# Mutating a helical minibinder against a Chitinophaga protein

A surface made mostly of loops, where acidic side chains, hydroxyl groups and exposed backbone lie among nonpolar residues, poses a mixed chemical problem. A binder must cover the greasy parts while supplying partners for any polar groups it shuts off from water. Here that surface belongs to a carboxypeptidase-like regulatory domain-containing protein from an unclassified Chitinophaga, and the binder is a 67-residue protein that presents two helices to it.

Target sequence: MWMVSNRDWEYTLIEENNKNKIPTCTLIMFSFVSLNIYNEKQENTIIPTNIYLKKIENKMKKLILAFIVCVVSTYSLYSQNKIIKGRVMSDHFETGSLVTIMINDTAKVGSTDFDGFFQIDIPVSVNKILFWSVGMETATINLVDKCDELEVVMMLSCTYDFMTLKKVDRLRKKQFDKLPELHKEAFEKGIFKTDKPCYIQEFKPYYKKKPK

Starting binder: MSIEELRQVIRRKIARAMMLRRAIRQARKSGDEELAKELQKLLDRTESKLEETIEELKRRLREEREQ

In silico complex, binder last:
């Protein structure tokens, strides 16, 4: 039904990520080239016997080096990644196999194995993770400080034939509100390590009011 | 788990199996055979768990009649 659309969605995610990464590298390269061109013009116009102009040239070289060091240092800080691991279970405590894991709403970064375990490597700036699978309610996870092991319960989707979206969302919210109890039950059964998640899960309604 | 809860789980698993069969057909139409194989594994597991749940329901219904 929608597997071709899901594959198109994956290609769109990859393209958008490449666009976001390219501008950062391009900015660094443009800055470096611009500074080098400026320095060459200064050197070409300077008569070698002028000690004052040579002192200015050396100060400019030191400022350029200091700027490059600052840029490299900030670049290293922004490229840091973190490891997030965990397990997905269904609301019937069956393993959540082959669940797709996405960041930035669209970028696939991994999937669960057959036993529901996963490990992903994502930028430290990412705080929202999406869990998606055919026939299951999508889980939207907002990370809280030092939350690096996620134990997630995903609900099987229901059929909502002949219902308005408002009624569907009311029923979905009722099931969503059972997630803390299900999480605690998974802990009591020895499936989860903790009785409360270290994250906040977001309910996303299907019904959207149109702006007037 | 109550008998009615078992029936609801069975209905949801049947629906998921139907969704998975559609997804497998579309993956194969698009030539993505690796995705179709992954979805087939998920379908096989879903059907296996469905059979287990059906047998549990049958067992519970037999126990009620014998009481």
């Amino acid at each position: 039904m929608w597997m071709v659309s899901n594959r198109d969605w994956e290609y769109t995610l990859i393209e958008e990520n490449n666009k976001n990464k390219i501008p950062t590298c391009t900015l660094i390269m443009f800055s470096f080239v611009s500074l080098n061109i400026y320095n060459e013009k200064q050197e070409n116009t300077i008569i070698p016997t002028n000690i004052y102009l040579k002192k200015i040239e050396n100060k400019m070289k030191k400022l350029i080096l200091a700027f490059i060091v600052c840029v490299v240092s900030t670049y290293s800080l922004y490229s840091q990644n973190k490891i997030i691991k965990g397990r997905v279970m269904s609301d019937h405590f069956e393993t959540g196999s082959l669940v797709t894991i996405m960041i930035n709403d669209t970028a696939k970064v991994g999937s669960t194995d057959f036993d529901g375990f996963f490990q992903i490597d994502i930028p430290v700036s990412v705080n929202k993770i999406l869990f998606w699978s055919v026939g299951m309610e999508t889980a939207t996870i907002n990370l809280v400080d030092k939350c690096d092991e996620l134990e997630v319960v995903m609900m099987l989707s229901c059929t909502y034939d002949f219902m308005t979206l408002k009624k569907v969302d009311r029923l979905r919210k009722k099931q969503f509100d059972k997630l803390p109890e299900l999480h605690k039950e998974a802990f009591e059964k020895g499936i989860f390590k903790t009785d409360k998640p270290c994250y906040i899960q977001e309910f996303k309604p299907y019904y959207k009011k149109k702006p007037k | 788990m109550s008998i009615e809860e078992l029936r609801q789980v069975i209905r949801r698993k049947i629906a998921r199996a139907m969704m998975l069969r559609r997804a497998i057909r579309q993956a194969r139409k698009s030539g993505d055979e690796e995705l179709a194989k992954e979805l087939q594994k998920l379908l096989d597991r879903t059907e296996s768990k469905l059979e287990e749940t059906i047998e549990e329901l049958k067992r519970r219904l037999r126990e009620e009649r014998e009481q």

Every structure and change in binding described here is a computer prediction, not a measurement. Each round mutates the parent, meaning the best design so far, and is compared with it.

## Round 1: position 42

Phenylalanine goes in place of Leu42, a helix 2 residue that grazes the target's Ser97, Leu98 and Ser133. Computed binding goes down sharply. The variant cannot be placed on the target with confidence, perhaps because the ring needs more room than this spot offers.

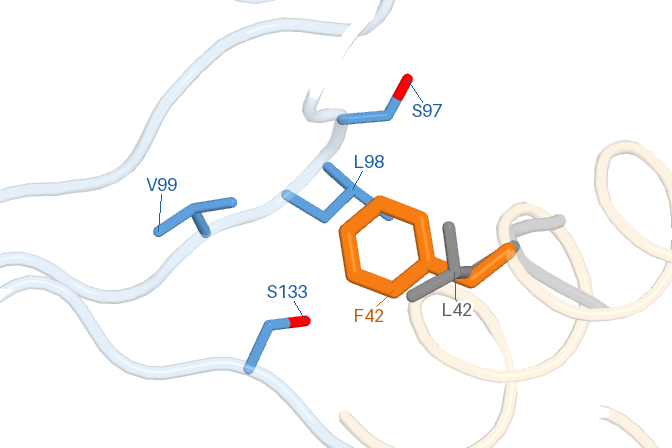
Phenylalanine (orange) in place of Leu42 (gray), overlaid on the parent's pose beside target Ser97, Leu98, Val99 and Ser133 (blue). These views use one predicted model apiece and draw its polar contacts as dashes; the discussion ignores those that don't recur across predictions.

## Round 2: position 23

This round puts serine in place of Ala23, which lies on helix 1 without a lasting target contact. The result is a large drop in computed binding, with no reliable pose. Contacts do not explain it, though serine's weaker preference for helices may contribute.

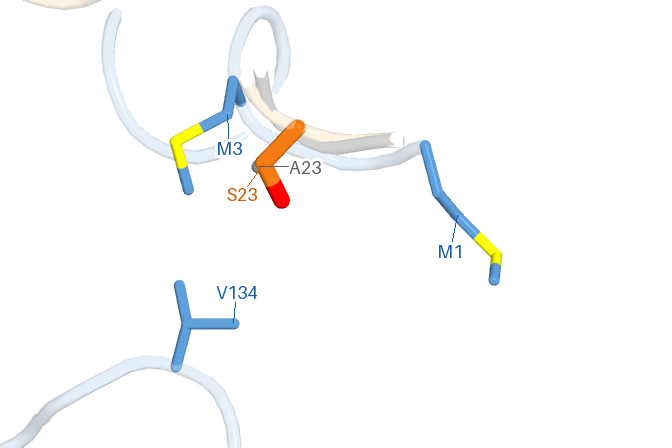
Serine in place of Ala23, overlaid on the parent's pose with target Met1, Met3 and Val134.

## Round 3: position 13

Glutamate is tried in place of Lys13, which forms a salt bridge from helix 1 to target Glu94. Computed binding falls steeply, and no dependable complex emerges. Reversing the charge removes the ion pair and probably sets two carboxylates against each other.

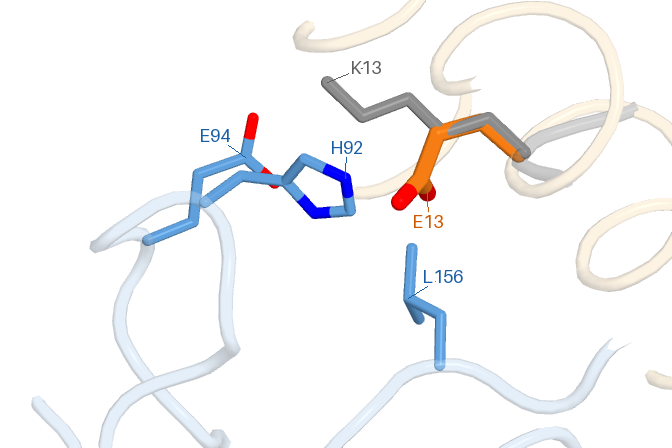
Glutamate in place of Lys13, superimposed on the parent's pose near target His92, Glu94 and Leu156.

## Round 4: position 12

The mutation is tyrosine in place of Arg12, a helix 1 residue that pairs with target Asp91 and rests against Leu156 and Cys158. Computed binding ends far below the parent's, and the binder's placement becomes uncertain. Tyrosine offers packing surface but no positive charge, so the missing salt bridge is a likely cause.

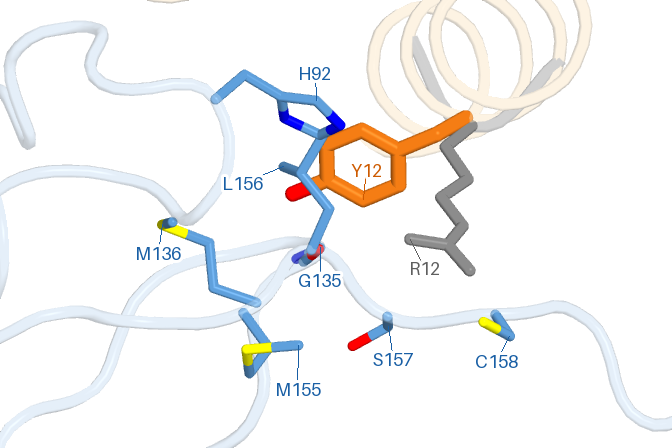
Tyrosine in place of Arg12, set on the parent's pose among target residues including His92, Met136, Leu156 and Cys158.

## Round 5: position 20

On helix 1, phenylalanine stands in place of Leu20, whose partner is target Val134. Computed binding goes down by a wide margin, leaving no well-defined pose. Both side chains are nonpolar, which suggests that the rigid ring's size or shape is the difficulty.

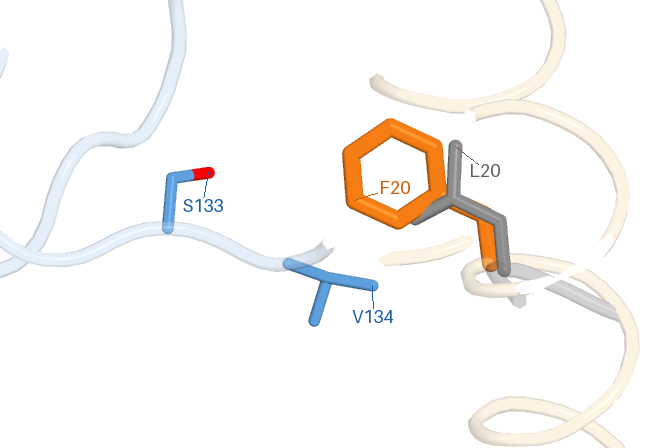
Phenylalanine in place of Leu20, overlaid on the parent's pose next to target Ser133 and Val134.

## Round 6: position 39

Phenylalanine is introduced in place of Leu39, a helix 2 residue with no consistent target contact. A large loss of computed binding follows. Phe39 finds no regular partner either, yet the binder adopts a different pose. The ring may disturb how the helices fit together and so alter the interface indirectly.

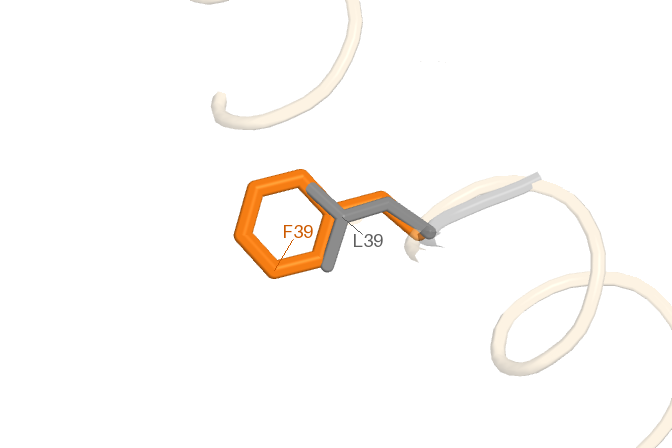
Phenylalanine in place of Leu39, with the parent overlaid on the variant's pose and no target residue near enough to draw.

## Round 7: position 41

Methionine goes in place of Lys41, which only brushes target Phe114 from helix 2. Computed binding goes up, and this variant becomes the parent.

Met41 lies against target Leu98 and Phe114. Nearby, the binder's Leu42 settles onto Leu98, while its Arg45 gives up contact with Phe114. A flexible, uncharged side chain probably suits this nonpolar patch because it can cover the surface without the cost of stripping water from lysine's charge.

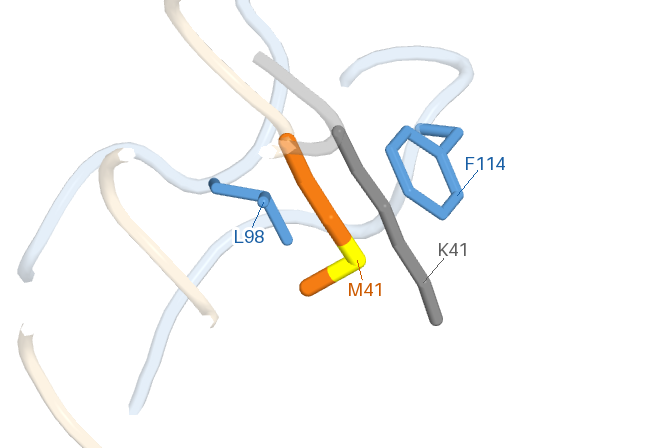
Methionine in place of Lys41, with target Leu98 and Phe114.

## Round 8: positions 1, 16 and 42

Three mutations come together: leucine in place of Met1, lysine in place of Arg16 and phenylalanine in place of Leu42. The binder's Met1, in a loop, skims target His92, and Leu42 now presses on target Ser97 and Leu98. Arg16, on helix 1, hydrogen-bonds to target Ser133 and the Val134 backbone while lying against Gly135 and Met136.

Computed binding drops heavily, and no credible pose is found. Phe42 was damaging alone in round 1, and lysine probably cannot reproduce arginine's spread of hydrogen bonds, but this combination cannot separate their effects.

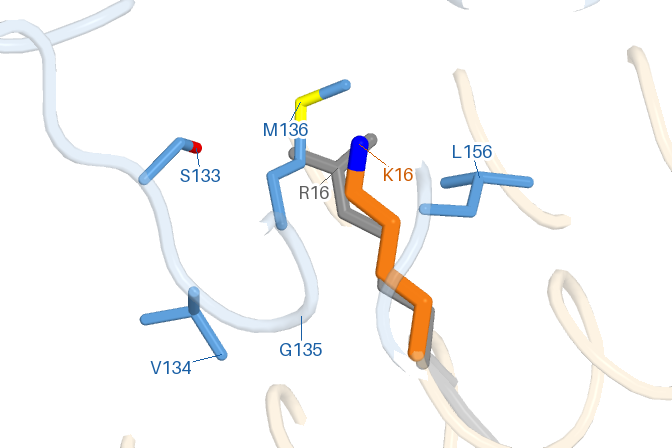
Lysine in place of Arg16, superimposed on the parent's pose with target Ser133, Val134, Gly135, Met136 and Leu156.

## Round 9: position 38

This variant carries phenylalanine in place of Glu38, a helix 2 residue in marginal contact with target Leu98. Computed binding goes down sharply. The pose shifts, and Phe38 makes no steady contact; Met41 loses target Phe114, and Leu42 loses target Ser97. The added ring seems to unsettle the nonpolar patch instead of extending it.

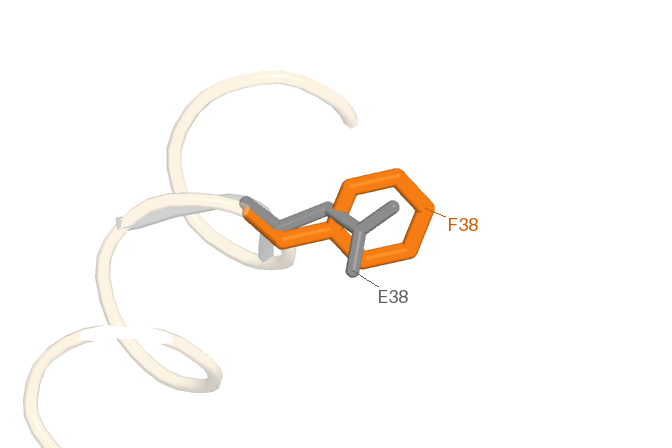
Phenylalanine in place of Glu38, with the parent overlaid on the variant's pose and no target residue within drawing range.

## Round 10: position 35

Glutamate is tested in place of Leu35, which sits on helix 2 with no persistent target contact. The fall in computed binding is large. The binder takes a different pose, with Glu35 also lacking a steady partner. Direct contacts offer no explanation, but the leucine may help hold the binder's own fold.

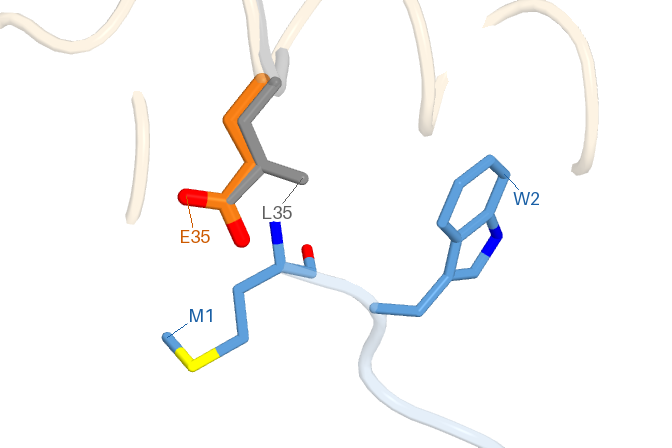
Glutamate in place of Leu35, with the parent overlaid on the variant's pose near target Met1 and Trp2.

## Round 11: position 13

Glutamine goes in place of Lys13, which in this parent touches target His92 as well as pairing with Glu94. Computed binding goes far down. Gln13 keeps only a faint contact with Glu94. Since neutral glutamine and acidic glutamate both fare badly here, the positive charge itself appears to matter.

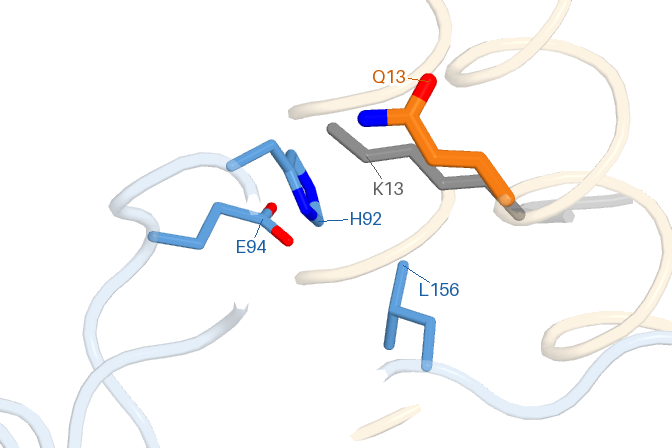
Glutamine in place of Lys13, with target His92, Glu94 and Leu156.

## Round 12: position 49

Arginine is tried in place of Lys49, a helix 2 residue lying against target Glu94. Computed binding is essentially unchanged, so the parent keeps lysine. Arg49 makes the same contact, and the binder's Arg45 regains target Phe114 without evident benefit. Either long, positive side chain seems adequate at position 49.

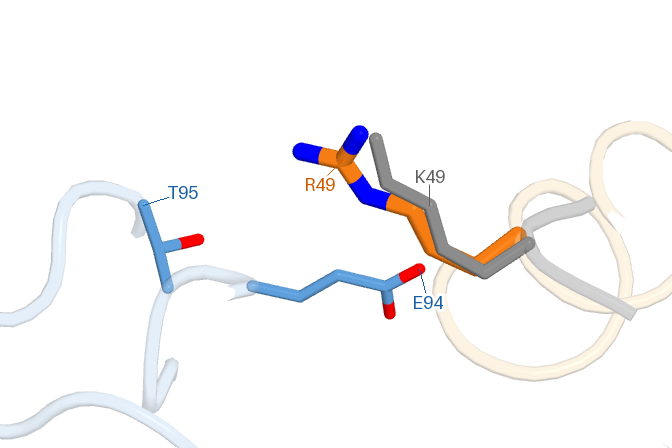
Arginine in place of Lys49, with target Glu94 and Thr95.

## Round 13: position 42

The mutation is isoleucine in place of Leu42, which contacts target Ser97 and Leu98. Computed binding goes down, though less severely than with phenylalanine. Ile42 holds on to Leu98 but loses Ser97. The two isomers differ only in where they branch, so this position apparently selects for shape as well as nonpolar character.

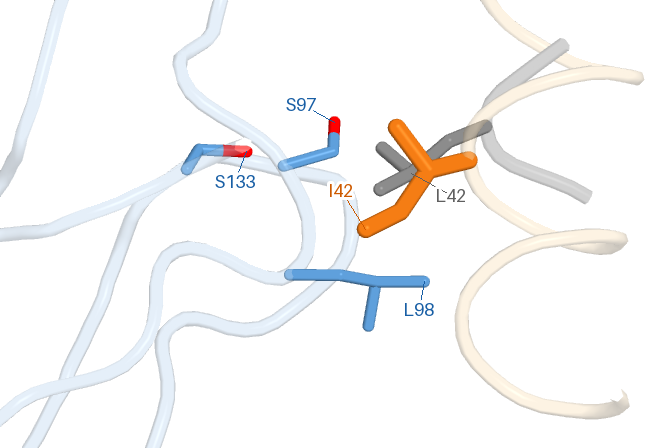
Isoleucine in place of Leu42, with target Ser97, Leu98 and Ser133.

## Round 14: positions 12, 15 and 19

Helix 1 receives lysine in place of Arg12, leucine in place of Ala15 and leucine in place of Met19. Arg12 bridges to target Asp91 and contacts Leu156 and Cys158. Ala15 just reaches target Thr159, while Met19 grazes target Val134, Gly135 and Thr159.

Computed binding goes up, and all three mutations pass into the parent. Lys12 preserves arginine's salt bridge and packing, consistent with a need for the charge that tyrosine lacked. Leu15 now rests on target Cys158 and Thr159, Leu19 only brushes Val134 and Gly135, and Lys13 loses its contact with target His92. The extra surface covered by Leu15 is a plausible source of the gain, but no variant tests it alone.

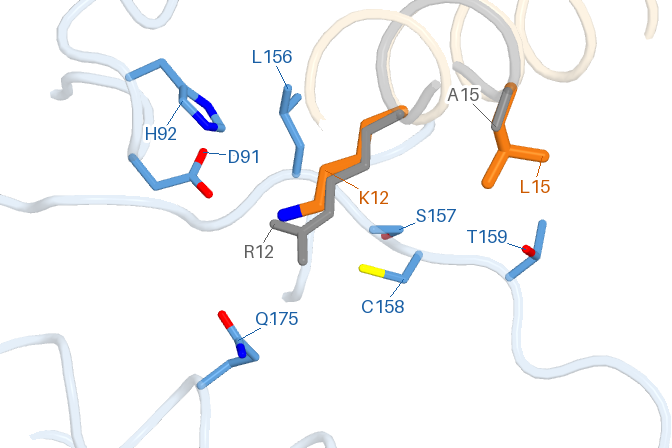
Lysine in place of Arg12 and leucine in place of Ala15, with target residues including Asp91, Leu156, Cys158 and Thr159.

## Round 15: positions 38, 44 and 45

Helix 2 takes phenylalanine in place of Glu38, asparagine in place of Asp44 and valine in place of Arg45. Glu38 lightly touches target Leu98 and Lys108, Asp44 has no stable target partner, and Arg45 hydrogen-bonds to target Thr95 and Ser97.

Computed binding goes down steeply, with no trustworthy pose. Valine's side chain cannot form those hydrogen bonds, which may contribute. However, Phe38 was already harmful alone in round 9, so the loss cannot be assigned to one mutation.

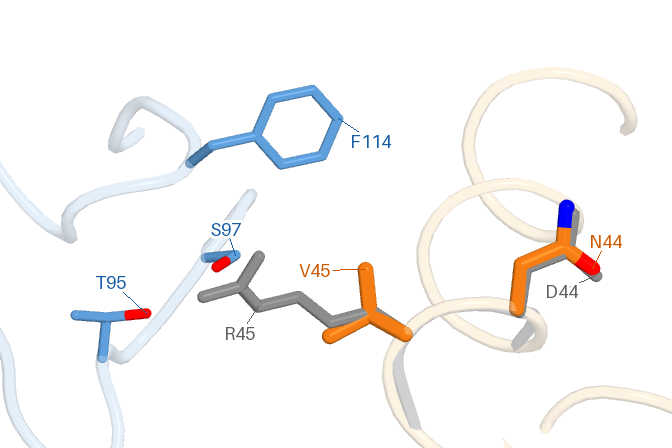
Valine in place of Arg45 and asparagine in place of Asp44, overlaid on the parent's pose with target Thr95, Ser97 and Phe114.

## The final design

The best design is the round 14 variant, which differs from the start by Lys12, Leu15, Leu19 and Met41. Its computed binding is far above that of the starting binder, and its interface is predicted with confidence.

Final binder: MSIEELRQVIRKKILRAMLLRRAIRQARKSGDEELAKELQMLLDRTESKLEETIEELKRRLREEREQ

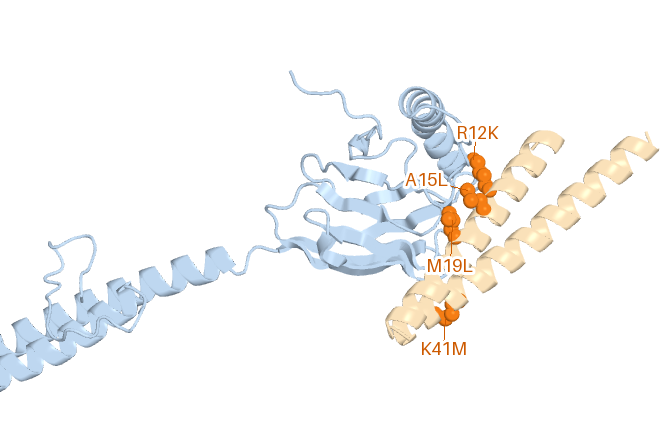
The whole final complex, with the target pale blue, the binder pale orange and side chains that differ from the start as orange spheres.

## What this target wants from a binder

On helix 1, the predictions favor positive charges facing the target's acidic loop: lysine or arginine at position 12 for Asp91, and lysine at 13 for Glu94. The best model also retains Arg16, hydrogen-bonded to target Ser133 and the Val134 backbone. Nonpolar residues surround these, with Met1 and Val9 on target His92, Leu15 on target Cys158 and Thr159, and Leu20 on target Val134.

On helix 2, they favor methionine at 41 over target Leu98 and Phe114, leucine at 42 against target Ser97 and Leu98, and either lysine or arginine at 49 beside target Glu94. Arg45 supplies hydrogen bonds to target Thr95 and Ser97, although positions 15, 16 and 45 are only ever changed alongside others.

The predictions disfavor removing the charge at 12 or 13, isoleucine at 42, and phenylalanine at 20, 38, 39 or 42. They also favor keeping the binder's Ala23, Leu35 and Leu39, which make no steady target contact but may support the helices that do.